Mutations in a 72-residue minibinder against a putative transcriptional regulator

Target, a putative transcriptional regulator (possibly a single domain): MANHITQLRTKAGIKTAKEASEKLKISAGMMYQMEEGVKKPSPTLAIKMAKLFNCTLENIFLPYNITNSDKERSEPLGARANK

Starting binder: SIENMSKKELRREIRKNFKKMRPFLKKVEKIDEEMAKRGHHHHHHEDELIMYRIHKQWGRMLDRLDRLQAQL

Here is the predicted structure of the unmutated complex.
């Protein structure tokens, strides 16, 4: 079933889990299992996913309703609080 | 305890956990880059121990996040 990782992938313009797995340099099976909720990414993979999907670490691990309901923005991974 | 937290407290606790996780993620990224530079033939045992501890802490933090989300 589609979970929040599938939604993040799709929003980033990556249409299939296989395409995402190729960009992340992981097996397609690992990507499928993360989108099914069976496996969770390692810290290293989570960083790569947040960068690839242009989202925050909170987005990777928290359901869509947690990150959107407060309307407070989290900084994307790698961004600095600097203006 | 987690089961007594309001939804606002749960969200705040979740955000606090991610703020605490970010420095560990920077360490992971740096260690991973250093291990890639050394290649396969040279294991640095300290880096492996640090990564093992970080993975265990990461697992505990993920389990805590799952429990917090289950209360929402």
């Amino acid at each position: 079933m589609a979970n929040h990782i599938t939604q993040l992938r799709t929003k980033a313009g990556i249409k299939t889990a296989k395409e995402a797995s190729e960009k992340l340099k992981i097996s397609a099976g690992m990507m499928y299992q993360m989108e099914e909720g069976v496996k969770k990414p390692s810290p290293t993979l989570a960083i790569k996913m947040a960068k690839l999907f242009n989202c925050t670490l909170e987005n990777i691990f928290l359901p869509y309703n947690i990150t959107n309901s407060d309307k407070e923005r989290s900084e994307p991974l790698g961004a600095r609080a600097n203006k | 305890s987690i089961e007594n937290m309001s939804k606002k407290e749960l969200r705040r606790e979740i955000r606090k956990n991610f703020k605490k996780m970010r420095p560990f993620l920077k360490k992971v990224e740096k260690i991973d880059e250093e291990m890639a530079k050394r290649g396969h033939h040279h294991h640095h045992h300290e880096d492996e121990l640090i990564m093992y501890r970080i993975h265990k802490q990461w697992g505990r933090m993920l389990d805590r996040l799952d429990r917090l989300q289950a209360q929402l």

All structures described here were computed, and each outcome reflects a prediction about the interface rather than a measured affinity.

(1) The binder mutation E29D was predicted to be tolerated, with no clear gain over the starting design. In the binder's first helix, E29 had rested against target I47 and formed a salt bridge with target K51. The shorter aspartate kept only the I47 contact. Elsewhere, binder D32 gained a hydrogen bond to target T44, and binder R11 lost its salt bridge to target D70. The starting design remained the template, the best design so far and the basis for the next round.

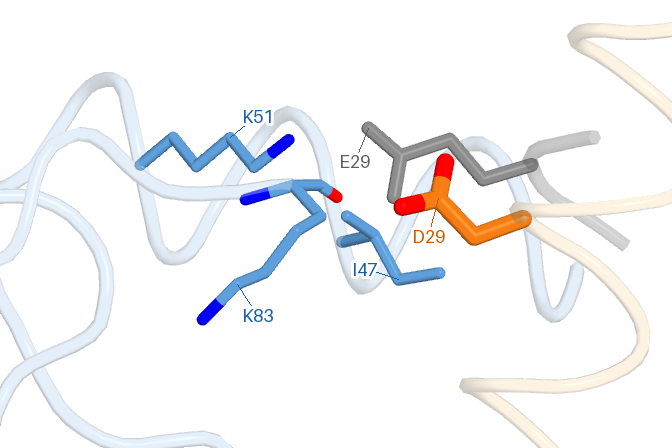
Binder mutation E29D beside target I47, K51 and K83, with the old side chain in gray, the new one in orange and target residues in blue. These views use one predicted model apiece and draw its polar contacts as dashes; the text goes by what most predictions agree on, which may be fewer bonds.

(2) I14E, also in the first helix, was predicted to improve binding. The glutamate lay against target L62 as the isoleucine had, presumably through its methylene groups. Binder M21 and D66 gained packing against target F61 and K40, respectively, while R11 lost its salt bridge to target D70. The benefit may therefore have arisen away from the mutated site. I14E entered the template.

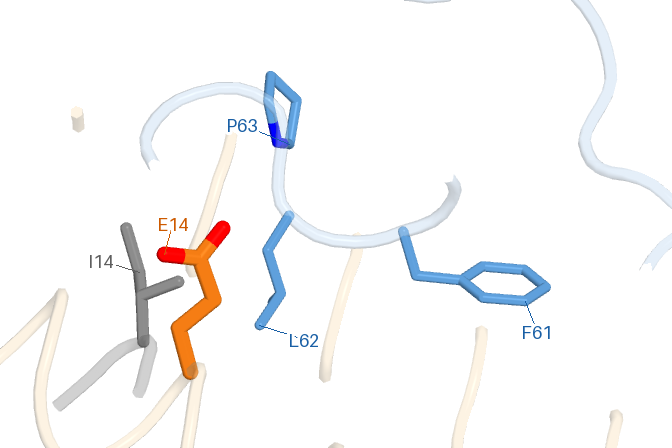
I14E with target F61, L62 and P63.

(3) Together, S6T, K26A, D32V and H55N were predicted to be advantageous, and all were carried forward. In the first helix, D32 had donated no nonpolar packing but had hydrogen-bonded to target T44, whereas valine packed against target T44 and I47, whose methyl groups plausibly suit it. In the second helix, H55 had leaned on target P43, which asparagine only grazed. Positions 6 and 26 had no stable target contact before or after. The binder shifted, moving L25 off target P43 and toward target E58 and F61. No single mutation could be credited.

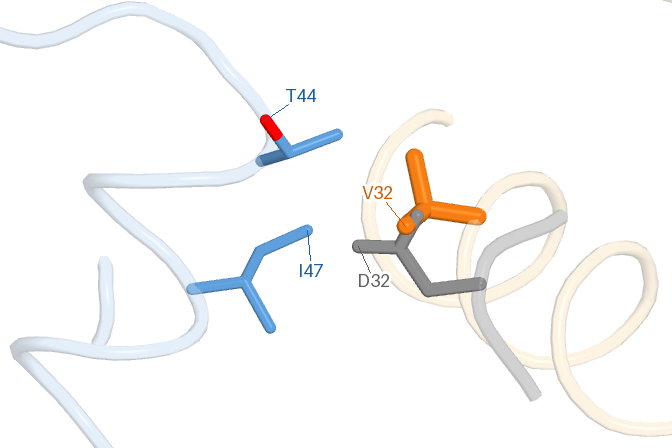
D32V with target T44 and I47, the previous binder superimposed on the new pose.

(4) With R64Y, the design was less likely to bind, by the model, and the template was kept. Neither side chain at this second-helix position steadily engaged the target. The binder nevertheless moved, losing the salt bridge from E33 to target K51 and the contact of W58 with target S42, while V28 reached target P43. The effect appeared to be indirect.

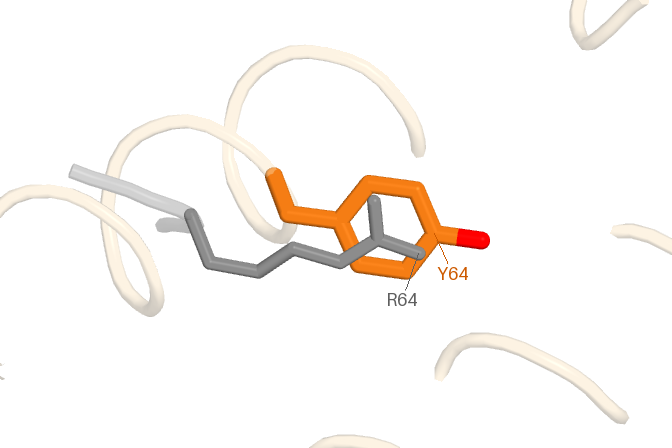
R64Y, with no target residue near enough to be shown.

(5) K16L was predicted to impair binding and was set aside. Position 16, in the first helix, made no lasting target contact as lysine or leucine. In the shifted pose, L25 exchanged target E58 and F61 for target P43, V32 left target I47, and E14 and F18 gained packing. These mixed changes did not explain the result.

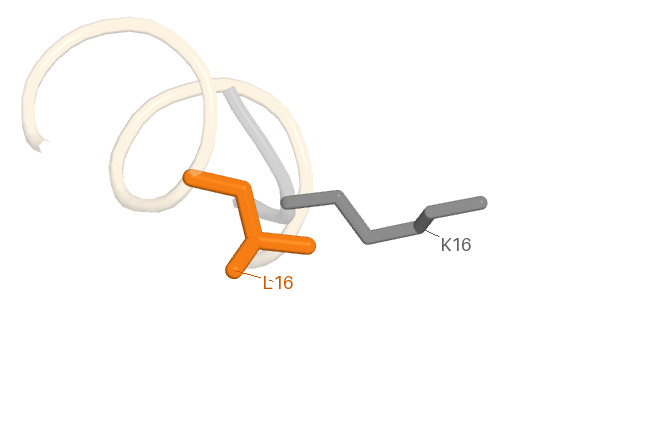
K16L, with no target residue within drawing range.

(6) The combination of R11P, L25M, M51V and L62R was predicted to be severely damaging. In the template, binder L25 had packed against target L57, E58 and F61, and binder L62 against target K40 and F61. M51 had only brushed target T44, and R11 had no stable partner. The variant could not be placed reliably, so its contacts were unknown. Proline within a helix and arginine beside a target lysine were both plausible liabilities, but the round did not separate them.

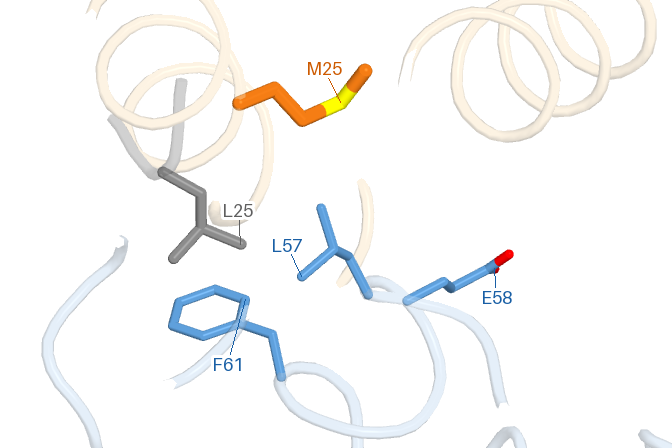
L25M with target L57, E58 and F61.

(7) R11Y with E33D, both in the first helix, made binding less likely, by the model. The tyrosine found target Y64, where arginine had held no steady contact, but the shorter acid at position 33 lost the salt bridge to target K51. As the binder shifted, R22 and L25 also stopped packing against target E58. The new aromatic contact apparently did not offset the other changes, and neither mutation was kept.

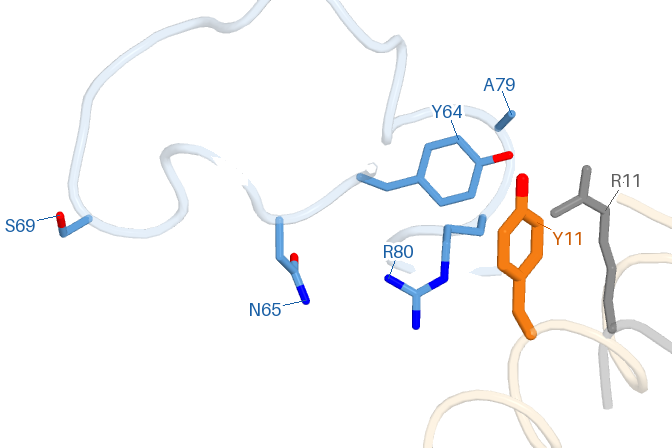
R11Y with target Y64, N65, S69, A79 and R80.

(8) The second-helix mutations E48Q, L49I and Q69V were jointly predicted to be damaging. Positions 48 and 49 had no persistent target contact in either design. Q69 had lightly touched target F61 and P63, and valine instead grazed target I66. Such marginal contacts did not account for the outcome, and the template stood.

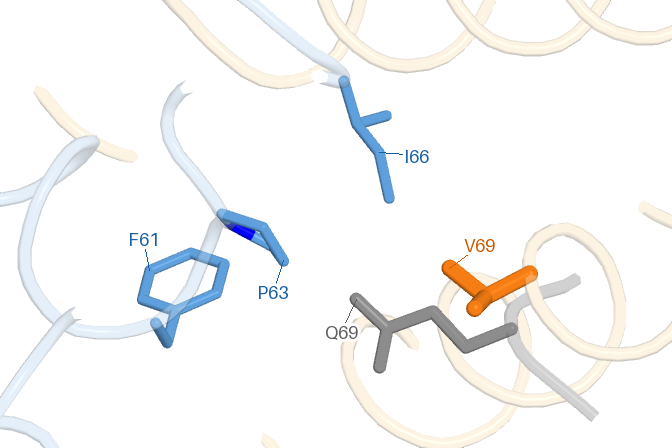
Q69V with target F61, P63 and I66.

(9) I50T was predicted to impair binding. Neither residue at this second-helix site held a target contact, yet the pose changed. E14 and F18 gained packing, while L25 lost target E58 and F61 and V32 lost target I47. A smaller, more polar side chain may have disturbed the binder's own packing, although the contacts did not establish this.

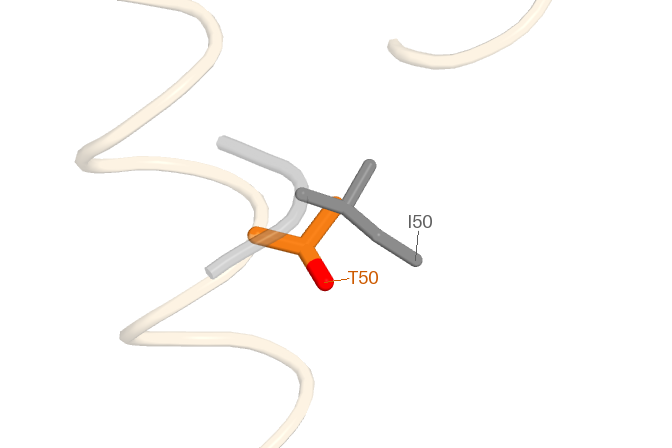
I50T, with no target residue close enough to appear.

(10) Pairing M21I with L25F in the first helix left the design far less likely to bind, by the model. M21 had rested on target L62, a contact that isoleucine did not maintain. Phenylalanine at position 25 retained the leucine's partners, target L57, E58 and F61, but the pose shifted and binder M61 lost target F61. Shorter reach at one site and added bulk at the other could both have contributed.

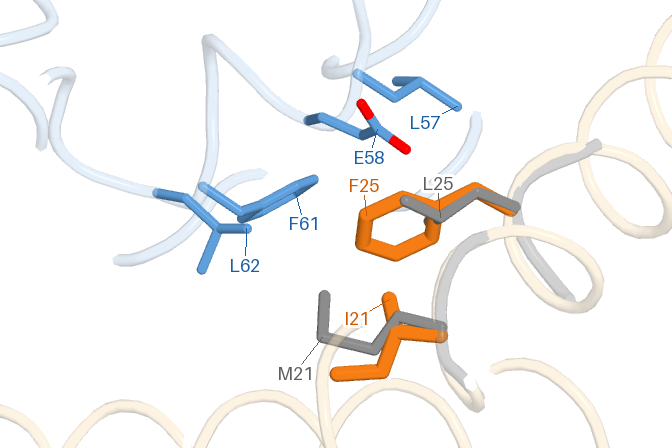
L25F and M21I with target L57, E58, F61 and L62.

(11) L25N was predicted to impair binding severely. Whereas leucine had lain against target L57, E58 and F61, asparagine sat against target I47 and L57. Binder F18 lost target L62 and V32 lost target I47, although Q69 gained a hydrogen bond to the backbone of target F61. Placing an amide among nonpolar side chains probably cost it hydrogen bonds to water without offering replacements.

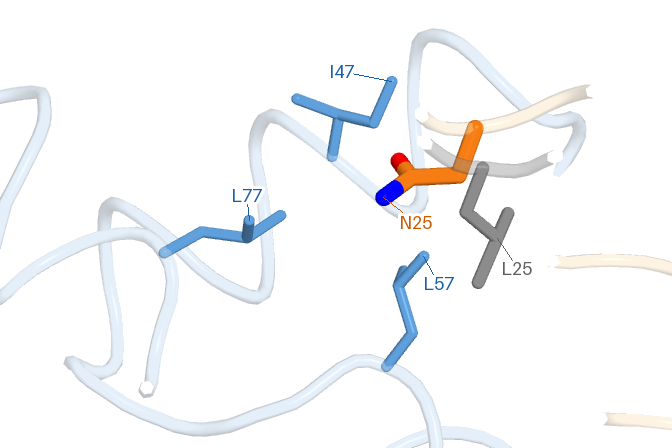
L25N with target I47, L57 and L77, the previous binder superimposed on the new pose.

(12) M21R, V32F and L62F together were predicted to be highly damaging. Each replaced a packing residue: M21 had met target L62, V32 target T44 and I47, and binder L62 target K40 and F61. No dependable binding pose emerged. A charge beside a target leucine, or crowding by the aromatic rings, might have been responsible, but the individual effects were unresolved.

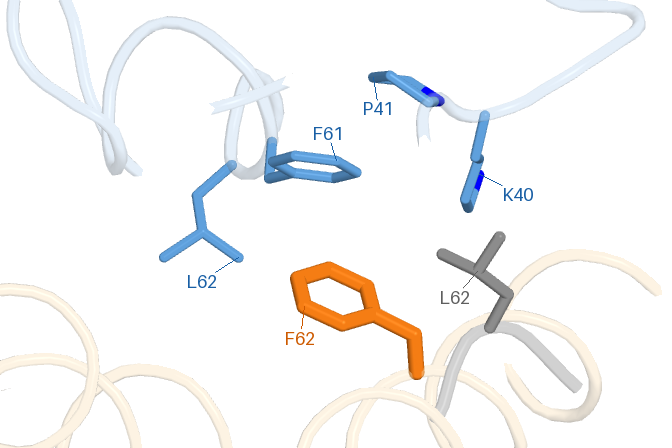
Binder L62F with target K40, P41, F61 and L62.

(13) By the model, D66Q made the design less likely to bind. The aspartate, in the second helix, had formed a salt bridge with target K40, whereas neutral glutamine merely lay against that lysine. The pose also shifted, rearranging the contacts of L25 and separating V32 from target I47. Loss of the charge pair was the simplest interpretation.

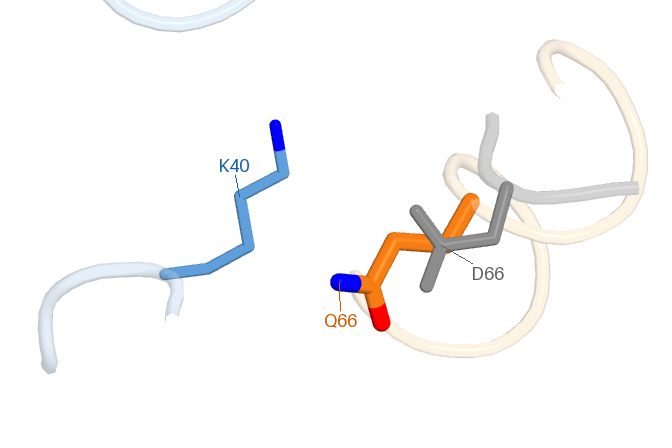
D66Q with target K40.

(14) L25F alone was predicted to be damaging. The ring kept target L57 and F61 but not E58, and the displaced binder lost the contacts of E33, W58 and M61 with target K51, A46 and F61, respectively. This suggested that the site selected for size and shape as well as hydrophobicity. The penalty was smaller than in round 10, implying that M21I had added to the damage there.

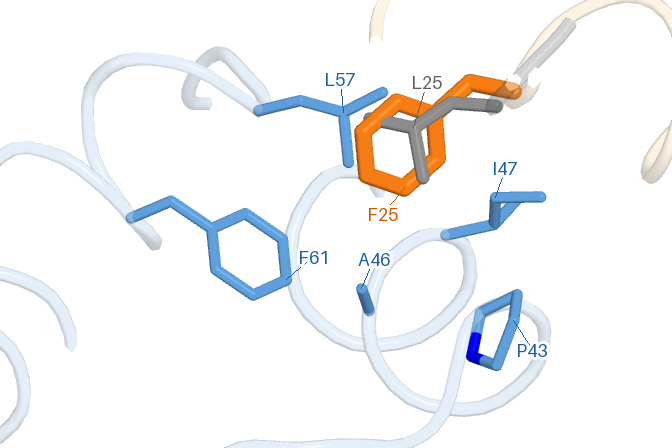
L25F with target P43, A46, I47, L57 and F61, the previous binder superimposed on the new pose.

(15) E14P combined with E29D was predicted to impair binding greatly. E14 had only skimmed target I66, and E29 had packed against target I47. The variant's placement was too uncertain to assign contacts. Because E29D had been tolerated in the starting design, suspicion fell on the proline, which lacks a backbone amide hydrogen and could have disrupted the first helix. The template was still that of round 3.

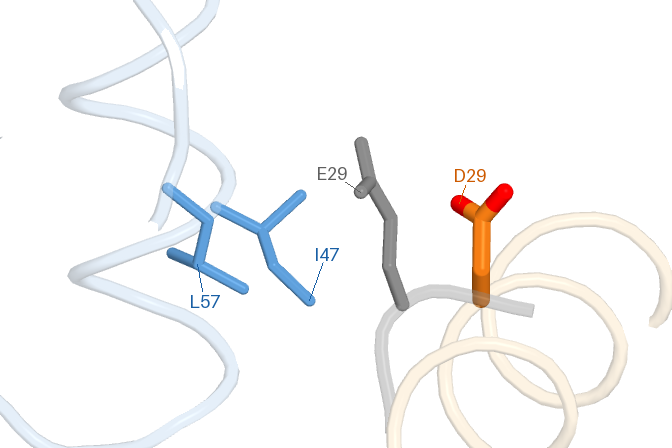
E29D with target I47 and L57, the variant superimposed on the earlier design's pose.

(16) N4G with E14I was predicted to be advantageous, and both joined the template. Loop position 4 had no stable target contact in either form. The restored isoleucine packed against target L62, a natural nonpolar pairing, where glutamate had only skimmed target I66. The binder shifted so that F18 reached target L57, and L25 moved from target E58 and F61 to target P43 and I47. Since the opposite exchange had helped in round 2, either the preference at position 14 depended on its surroundings or N4G supplied the gain.

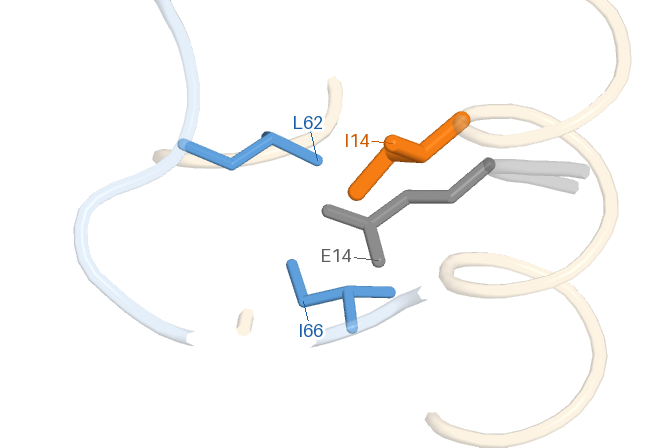
E14I with target L62 and I66.

(17) On its own, Q69V made the design more likely to bind, by the model, and was retained. Glutamine had hydrogen-bonded to the backbone of target F61 and rested on target L62. Valine gave up both and packed against target I66, a nonpolar contact that may have been worth more. In round 8, the same mutation had only grazed that residue, on a different template and alongside other mutations.

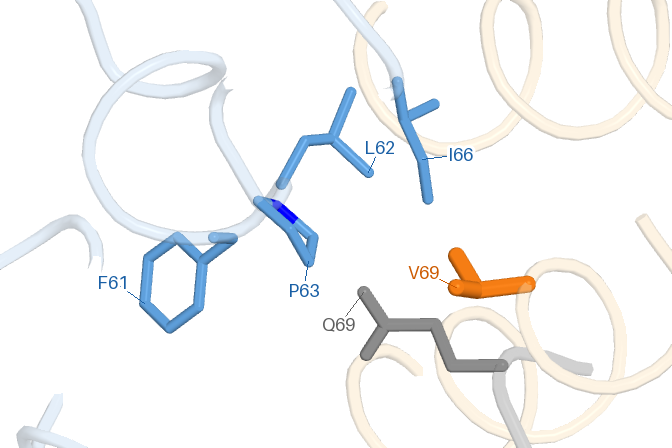
Q69V with target F61, L62, P63 and I66.

(18) L25Y was predicted to be severely damaging and was rejected. Leucine had nestled among target P43, I47 and L57, and the tyrosine variant gave no trustworthy pose. Tyrosine combines aromatic bulk with a polar group, so it may have shared the drawbacks inferred for both phenylalanine and asparagine.

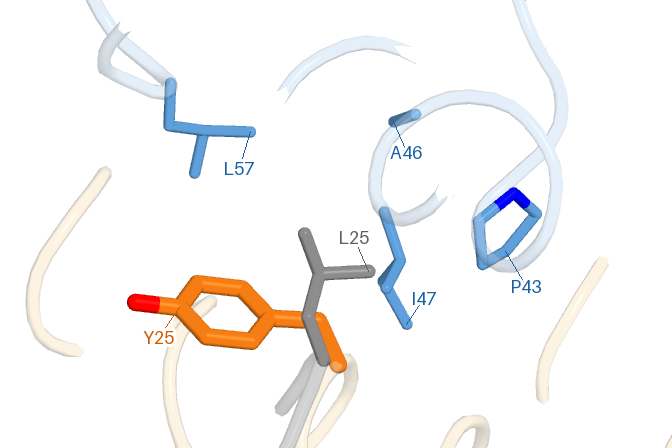
L25Y with target P43, A46, I47 and L57, the variant superimposed on the earlier design's pose.

(19) The binder mutations K16L, P23A and H43P were together predicted to improve binding, and were adopted. None of these positions steadily touched the target before or after, and I14 and L72 lost their packing against target L62 and I66, so the contacts did not explain the gain. Removing a proline from the first helix and placing one in a loop might have favored the binder's fold. K16L alone had been unfavorable in round 5, and its contribution here was unknown.

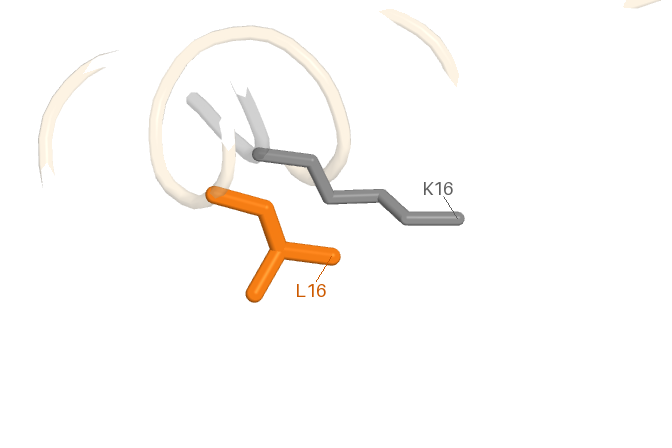
K16L, with no target residue near enough to be drawn.

The design from round 19 was the best overall and, by the model, far more likely to bind than the starting design. It carried N4G, S6T, K16L, P23A, K26A, D32V, H43P, H55N and Q69V, with position 14 back to isoleucine, and its interface was predicted with confidence.

Final binder: SIEGMTKKELRREIRLNFKKMRAFLAKVEKIVEEMAKRGHHHPHHEDELIMYRINKQWGRMLDRLDRLVAQL

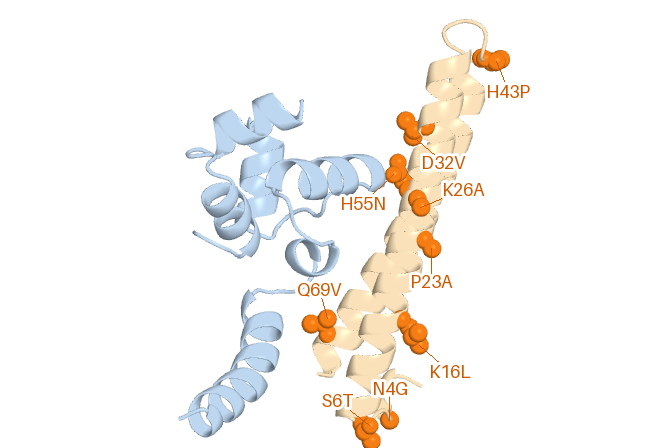
The final complex, with the target in pale blue, the binder in pale orange and side chains that differ from the start as orange spheres.

For this target, the predictions favored a binder that covered the nonpolar surface formed by target P43, I47, L57, F61 and L62. The binder's first helix supplied aromatic F18 and nonpolar M21, L25 and V28. Its second helix supplied I54, L62 and W58, which also hydrogen-bonded to the backbone of target P41. The evidence was strongest at binder position 25, where leucine was preferred to phenylalanine, tyrosine and asparagine. F18, V28, I54 and W58 were never mutated, so their roles rested on the modelled contacts alone.

Around this core, the favored design had complementary charges: binder R11 and R22 opposite target D70 and E58, and binder E29 and D66 opposite target K51 and K40. An acid was preferred to glutamine at position 66, whereas the salt bridges from positions 11 and 29 appeared dispensable. Valine was favored at position 69 when it could pack against target I66, although that contact was not steady in the final complex. The predictions argued against polar or aromatic residues at binder position 25 and, less directly because the mutations came in groups, against prolines in the first helix and charged or bulky replacements at binder positions 21 and 62. Sites with no target contact changed the predictions in both directions and could not be assumed neutral.